Researcher: The surface this nanobody covers, on a ferredoxin family protein, combines cysteine-bearing loops with helices carrying hydrophobic side chains and lysines.

Target: MSEEKLYAGIPRREIPWYPRINYELCIGCGQCYNFCPHGVYEWDEEKDRPVVVNPYECVIGCVACGKICDQDAISFPKKEEINDLIKRLREKYAHEKGGSGPGG

Starting binder: EVQLVESGGGVVQPGGSLRLSCAASGSISSMNYMAWYRQAPGKQRELVALIASDGIIRSADSVKGRFTISRVNAKDTVYLQMNSLRPEDTALYYCYMFEDDLLTSDDYWGQGTLVTVSS

This is the structural model for those sequences.
């Protein structure tokens, strides 16, 4: 059974931070796959290109593979939007766990 | 702003050894990734070795068993020990570091140090 991965008490899968590949720009150089140590990518041997197979292993906020990609083929959500989402989710899960009701 | 300065490159015969150093102007303890890249003329830049903040290490297949990345946080320095050097290791070697937070992300590149392996 896989364990539910949490980020600051929030289920990781509720935070949509992961790379997206534009295959019209990707040239299959492998730099993203070779760089990321977290298993986010696997290599498609048939098409000779990277595939995002474990999106929720991506470190929230990390854009390193996008900066390494010389073709600008990798994009991420805006950090502002994710920060706002995380704040709302932290409040949601704080009220559910704390049981103290709305304050403030 | 963090500045990276590489040193230790030079001319060496095949089978020889070199140790590259990358001195950072700031603390490396906050870095998520620290790495060495290399680029030979007319070729794509290639990851040589990487160390992540949690200690995970990756190396290119072409250098496994011969090159070792390491760091000393107290010196804000990352090293590449290069043994059993071959002519195909000739390249400009760059230090790379990456750090992020939920507001910004920054990467840093050194200017490079040249390694030439020739008889």
């Amino acid at each position: 059974m896989s364990e539910e991965k949490l980020y600051a008490g929030i289920p990781r899968r509720e935070i949509p931070w992961y790379p997206r590949i534009n295959y019209e720009l990707c040239i299959g150089c492998g730099q993203c796959y070779n760089f990321c140590p977290h298993g986010v990518y696997e290599w498609d041997e048939e098409k000779d290109r990277p595939v995002v197979v474990n999106p929720y292993e991506c470190v929230i906020g990390c854009v390193a593979c996008g900066k390494i990609c010389d073709q600008d083929a990798i994009s991420f959500p805006k950090k502002e939007e994710i920060n706002d989402l995380i704040k709302r989710l932290r409040e949601k899960y704080a009220h559910e766990k704390g049981g103290s009701g709305p304050g403030g | 702003e963090v500045q990276l300065v590489e040193s230790g490159g030079g001319v060496v015969q095949p089978g020889g050894s070199l140790r590259l150093s990358c001195a950072a102007s700031g603390s490396i303890s906050s870095m998520n990734y620290m790495a060495w890249y290399r680029q030979a003329p007319g070729k794509q830049r290639e990851l040589v070795a990487l160390i992540a903040s949690d200690g995970i290490i990756r190396s290119a297949d072409s250098v496994k068993g011969r090159f070792t990345i390491s760091r000393v946080n107290a010196k804000d320095t990352v090293y590449l020990q290069m043994n059993s050097l071959r002519p195909e290791d000739t390249a400009l070697y760059y230090c790379y570091m990456f750090e992020d937070d939920l507001l910004t992300s920054d990467d840093y590149w050194g200017q490079g140090t040249l390694v030439t392996v020739s008889s």

Modeller: The structures and outcomes here come from computational prediction, with no assay behind them. Each mutant is compared with the template, the best design so far. Substitutions are always in the binder, and numbering runs sequentially along each chain, without an antibody scheme.

Researcher: Is tyrosine 33 to leucine, with isoleucine 56 to threonine and aspartate 100 to tyrosine, a downgrade?

Modeller: Yes, a predicted downgrade. In CDR1, Tyr33 lies against target Phe35 and Pro37 and hydrogen-bonds to His38. Leucine loses these contacts, and the binder sits differently: Tyr100 takes over that patch, while Thr56 meets target Ile68.

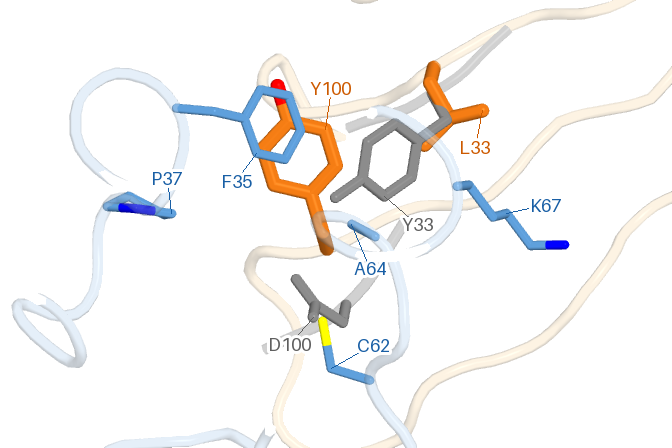
Tyrosine 33 to leucine and aspartate 100 to tyrosine in the mutant's pose, old side chains gray and new orange, with target Phe35, Pro37 and Ala64 in blue. These views use one predicted model apiece and draw its polar contacts as dashes; the description keeps to bonds found in a majority of the models.

Researcher: Are arginine 58 to leucine and aspartate 100 to leucine beneficial?

Modeller: No, they are predicted to be very detrimental, with no reliable pose. Arg58 in CDR2 hydrogen-bonds to the backbone of target Tyr33 and Cys36, and Asp100 in CDR3 to that of Cys62. Leucine side chains can do neither.

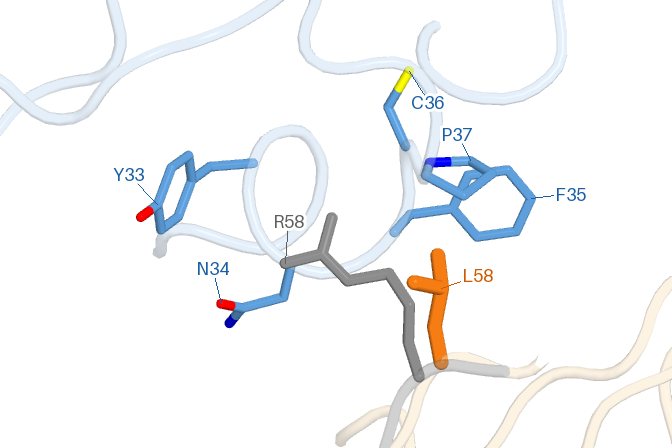
Arginine 58 to leucine, overlaid on the template's pose, near target Tyr33 and Cys36.

Researcher: Good or bad for binding: arginine 58 to leucine with leucine 102 to valine?

Modeller: Very bad, by prediction, and the placement is uncertain. Besides removing arginine's hydrogen bonds, this mutant shortens the CDR3 side chain resting on target Ile60 and Asn83. Either could matter.

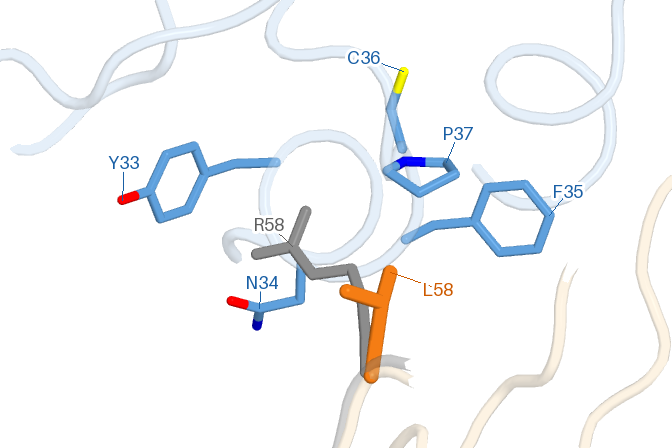
Arginine 58 to leucine in the template's pose, beside target Asn34, Cys36 and Pro37.

Researcher: Is tyrosine 96 to glutamate with serine 105 to threonine a step down?

Modeller: Yes, a large predicted drop, without a dependable pose. Tyr96, at the base of CDR3, covers target Phe35 and Ile68, hydrophobic neighbors that probably tolerate a charge poorly. Ser105 only grazes the target.

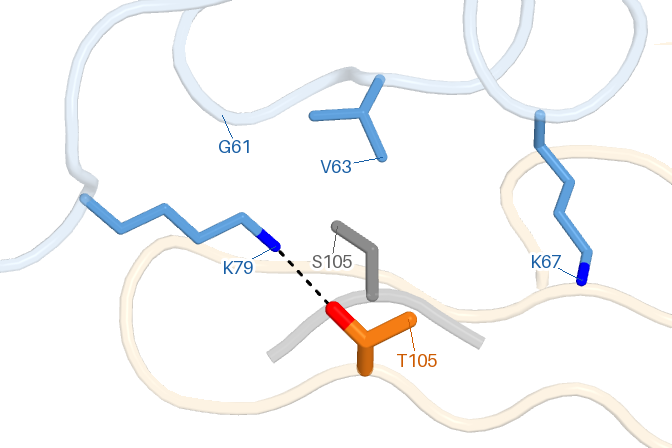
Serine 105 to threonine near target Val63, Lys67 and Lys79.

Researcher: Do arginine 58 to leucine, tyrosine 96 to tryptophan and aspartate 107 to tyrosine help?

Modeller: No, they hurt predicted binding. Trp96 still covers target Phe35 and Ile68, Tyr107 still touches Lys67, and Asp100 gains a salt bridge to Lys79. Leu58 keeps only target Pro37, so the missing backbone hydrogen bonds are a plausible cause.

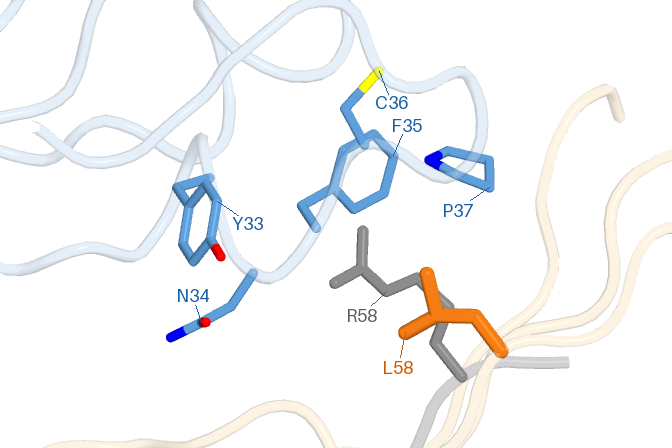
Arginine 58 to leucine beside target Tyr33, Cys36 and Pro37.

Researcher: Good or bad: phenylalanine 98 to asparagine, aspartate 101 to arginine and serine 105 to phenylalanine?

Modeller: Very bad in the prediction, which settles on no pose. Asparagine may be too small and polar to replace Phe98 against target Val63, Ala64 and Lys67. Arg101 also puts positive charge where the binder's backbone meets target Lys79, and Phe105 adds bulk nearby.

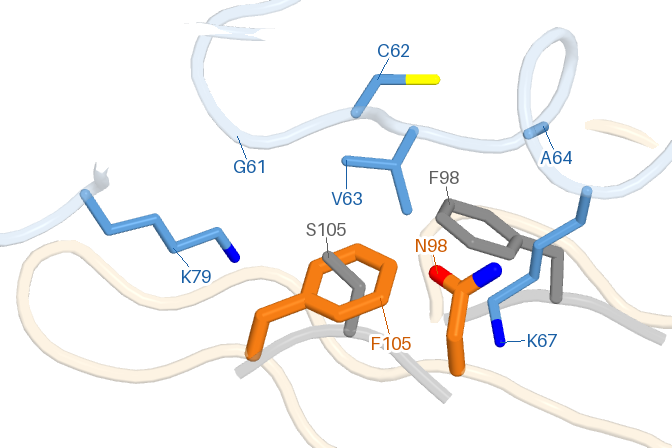
Phenylalanine 98 to asparagine and serine 105 to phenylalanine near target Val63, Ala64 and Lys67.

Researcher: Should leucine 103 to tyrosine with serine 105 to aspartate count as a downgrade?

Modeller: No, a predicted upgrade, and this becomes the template. Both CDR3 positions previously just brushed the target. Tyr103 now rests on target Asn83, while Asp105 touches Val63 and forms salt bridges with Lys67 and Lys79. An acid suits those lysines, though either substitution could contribute.

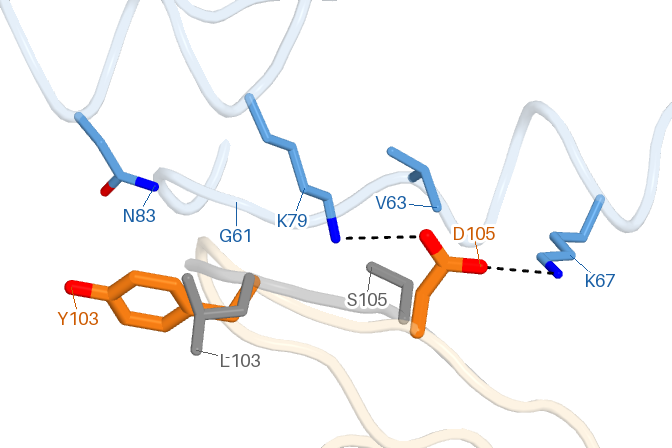
Leucine 103 to tyrosine and serine 105 to aspartate, with target Lys67, Lys79 and Asn83.

Researcher: Are tyrosine 103 to threonine and aspartate 107 to isoleucine beneficial?

Modeller: No, they are predicted to be detrimental. The shorter Thr103 loses target Asn83. Ile107 gains packing against target Lys67 as Asp105 loses it, and an acid disappears from beside that lysine. A new salt bridge from Asp100 to target Lys79 apparently cannot compensate.

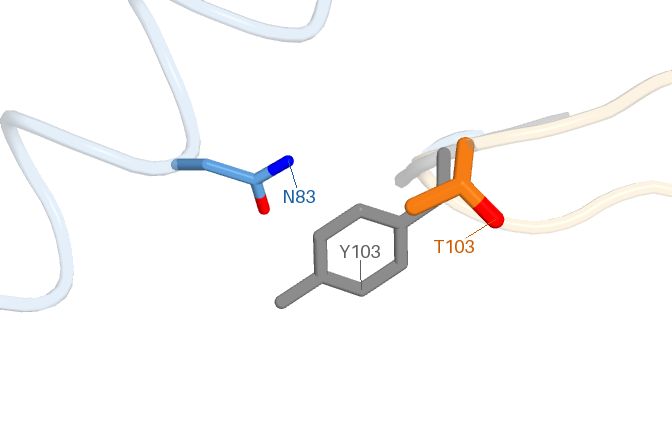
Tyrosine 103 to threonine beside target Asn83.

Researcher: Good or bad for binding: aspartate 100 to threonine with aspartate 101 to asparagine?

Modeller: Good, as modelled, so both carry forward. Thr100 keeps aspartate's hydrogen bond to the target Val63 backbone and adds one to Gly61, perhaps because its hydroxyl can donate as well as accept. Asn101 retains the backbone bond to target Lys79. The gain comes despite Asp105 losing its salt bridge to target Lys67.

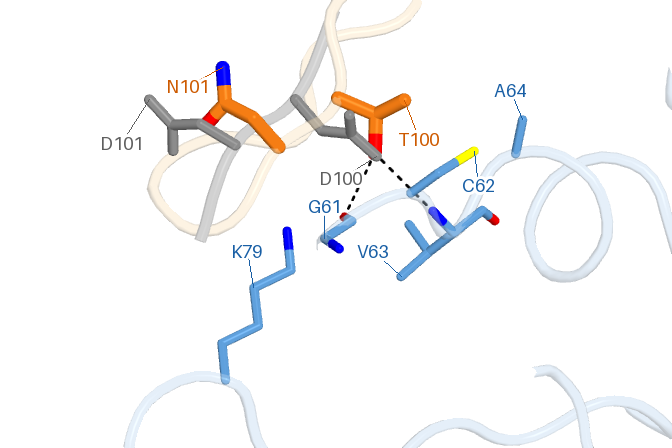
Aspartate 100 to threonine and aspartate 101 to asparagine, with target Gly61, Val63 and Lys79.

Researcher: Is tyrosine 33 to serine, with leucine 50 to glycine and arginine 58 to lysine, a downgrade?

Modeller: Yes, a large one in the prediction. Lys58 still hydrogen-bonds to the target backbone, but Ser33 and Gly50 lose their hold on target Phe35 and Pro37, probably being too small. The binder shifts, and Thr100 loses its hydrogen bonds.

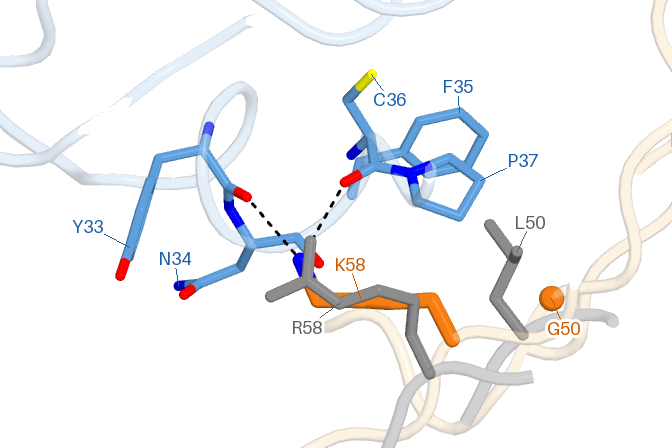
Arginine 58 to lysine and leucine 50 to glycine near target Phe35, Cys36 and Pro37.

Researcher: Does binding benefit from tyrosine 33 to leucine with tyrosine 96 to phenylalanine?

Modeller: No, it is predicted to suffer greatly. Leu33 loses target Pro37 and His38, lying instead on Phe35 and Ile68, while Phe96 leaves those for Lys67. Hydrophobicity alone seems insufficient here, although the two substitutions cannot be separated.

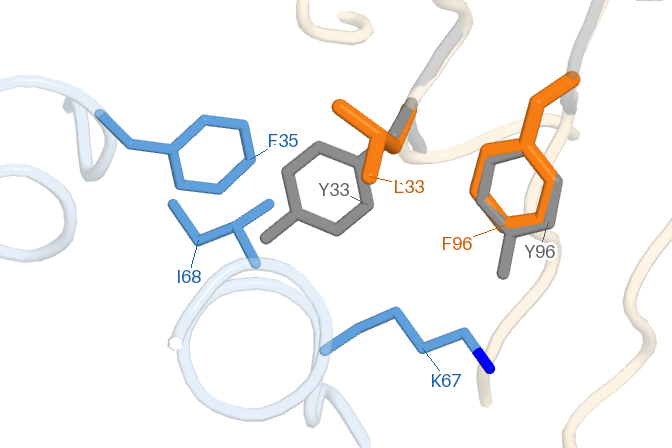
Tyrosine 33 to leucine and tyrosine 96 to phenylalanine in the mutant's pose, with target Phe35, Lys67 and Ile68.

Researcher: Good or bad: tyrosine 96 to glutamine with aspartate 105 to isoleucine?

Modeller: Very bad, by prediction. Gln96 makes no lasting contact where the ring covered target Phe35 and Ile68. Ile105 touches target Lys79 but cannot form the salt bridge. Hydrophobic packing and charge pairing are lost together.

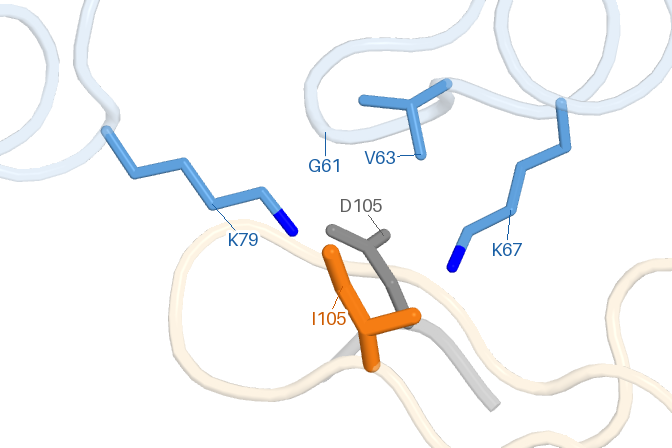
Aspartate 105 to isoleucine near target Val63 and Lys79.

Researcher: Is tyrosine 96 to arginine with threonine 104 to glutamine a step down?

Modeller: Yes, a steep predicted one. Arg96 trades the hydrophobic patch for a hydrogen bond to the target Lys67 backbone, bringing like charges close, and binder Tyr33 loses target Pro37 and His38. Gln104 preserves threonine's backbone bond to target Lys79, making arginine the likelier cause.

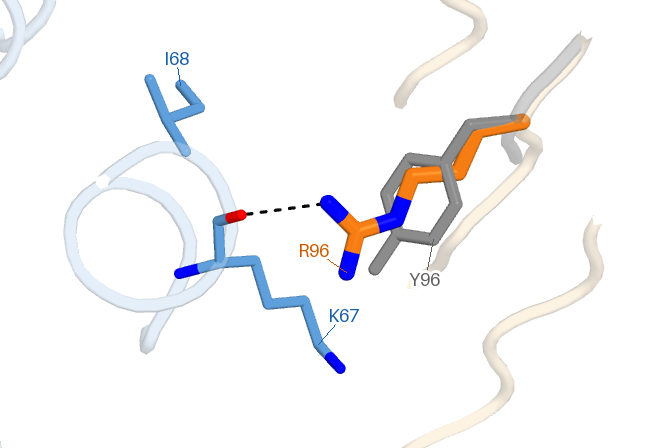
Tyrosine 96 to arginine in the mutant's pose, with target Lys67 and Ile68.

Researcher: Are arginine 58 to serine and leucine 102 to glutamate helpful?

Modeller: No, they are predicted to be very harmful, leaving no trustworthy pose. Serine is probably too short to reach the target backbone as arginine does. Glutamate brings charge to where Leu102 nestles against target Ile60 and Ile82.

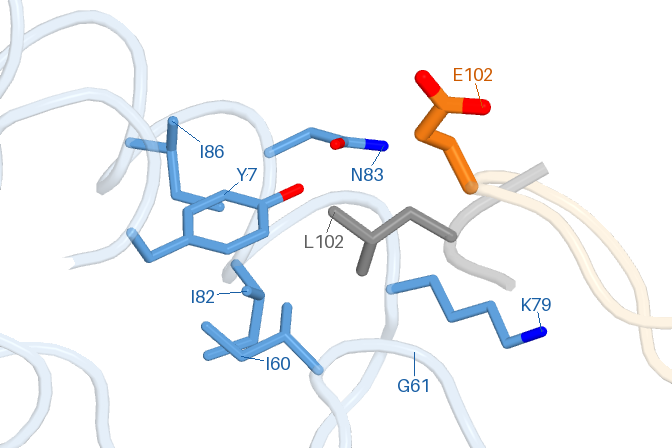
Leucine 102 to glutamate, overlaid on the template's pose, near target Ile60, Ile82 and Asn83.

Researcher: Good or bad for binding: arginine 58 to glutamine with threonine 104 to isoleucine?

Modeller: Very bad, as computed. Ile104 keeps the backbone bond to target Lys79. Gln58, though polar, loses the hydrogen bonds to target Tyr33 and Cys36 and simply touches Phe35. Binder Tyr33 also loses target His38. Arginine's reach and charge may both matter.

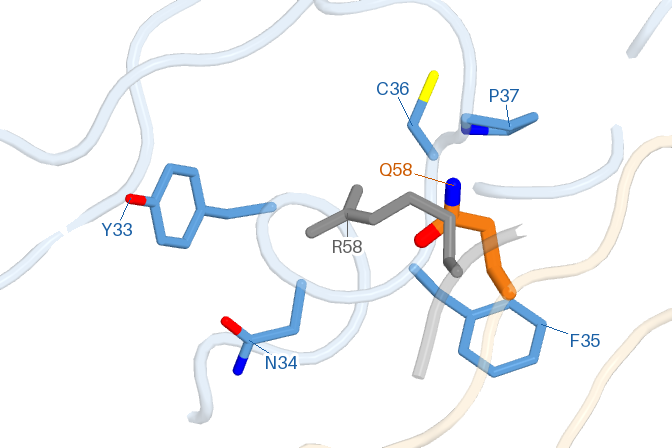
Arginine 58 to glutamine beside target Tyr33, Phe35 and Cys36.

Researcher: Is methionine 34 to aspartate, with isoleucine 56 to tyrosine and phenylalanine 98 to isoleucine, a downgrade?

Modeller: No, a predicted upgrade, and the new template. Tyr56 in CDR2 settles against target Pro37, which isoleucine only grazed, and aromatic rings often pair well with proline. Ile98 keeps target Ala64 and Lys67 but loses Val63. Framework Arg45 regains a salt bridge to target Asp70. Position 34 has no steady target contact before or after, so contacts cannot explain its role.

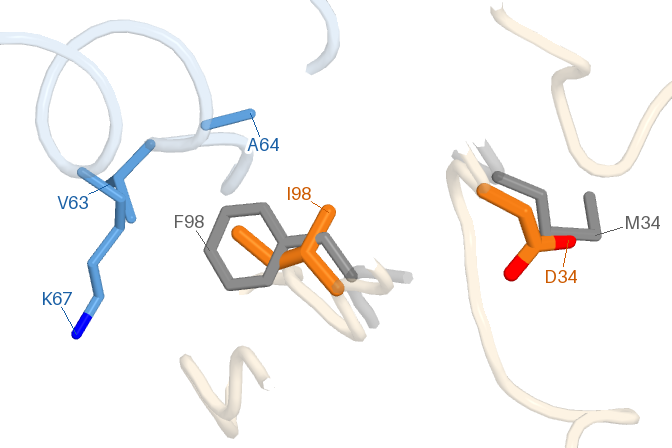
Phenylalanine 98 to isoleucine and methionine 34 to aspartate, with target Val63, Ala64 and Lys67.

Researcher: Are leucine 50 to tyrosine, tyrosine 96 to aspartate and leucine 102 to glutamine beneficial?

Modeller: No, they are predicted to be very detrimental, and no pose is convincing. Tyr50 adds bulk where leucine meets target Phe35. Asp96 and Gln102 put polar groups where the template has hydrophobic packing, on target Phe35 and Ile68 and on Ile60 and Ile82.

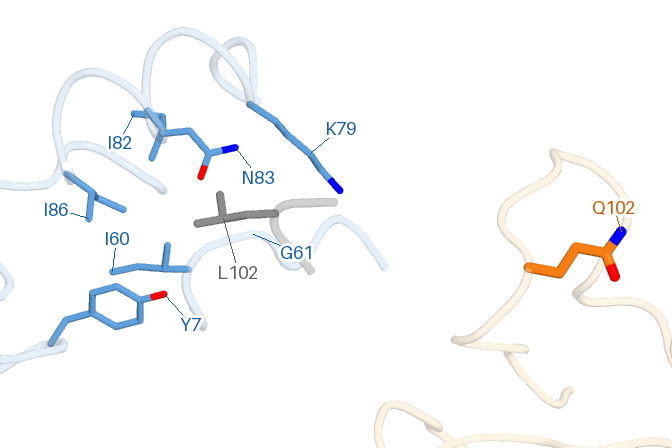
Leucine 102 to glutamine, overlaid on the template's pose, near target Ile60, Gly61 and Ile82.

Researcher: Which design comes out best overall?

Modeller: The one carrying Asp34, Tyr56, Ile98, Thr100, Asn101, Tyr103 and Asp105. Its modelled interface is confident, and its predicted binding is far better than the starting design's.

Final binder: EVQLVESGGGVVQPGGSLRLSCAASGSISSMNYDAWYRQAPGKQRELVALIASDGYIRSADSVKGRFTISRVNAKDTVYLQMNSLRPEDTALYYCYMIETNLYTDDDYWGQGTLVTVSS

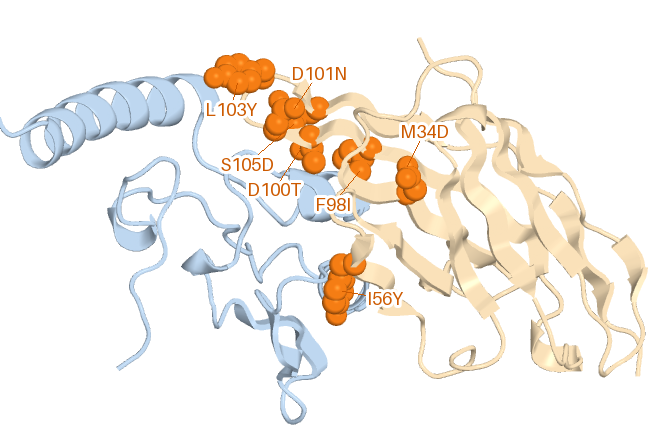
The final complex, target pale blue and binder pale orange, with side chains that differ from the start as orange spheres.

Researcher: What does this target want from a binder?

Modeller: Substitutions came in groups, so single-position preferences are inferences. The predictions favor binder Tyr33, Leu50, Tyr56 and Tyr96 covering the patch formed by target Phe35, Pro37 and Ile68, with Tyr33 hydrogen-bonding to His38. They favor hydrogen-bond donors facing the target's loop backbone: long Arg58 at Cys36, and small Thr100 at Gly61 and Val63.

Elsewhere in CDR3, they favor a hydrophobic side chain at 98, leucine at 102 against target Ile60 and Ile82, tyrosine at 103, and an acid at 105 beside target Lys79. Binder positions 101 and 104 hold that lysine through their backbone. They disfavor shrinking binder Tyr33, shortening or neutralizing Arg58, and putting charged or amide side chains at 96 or 102.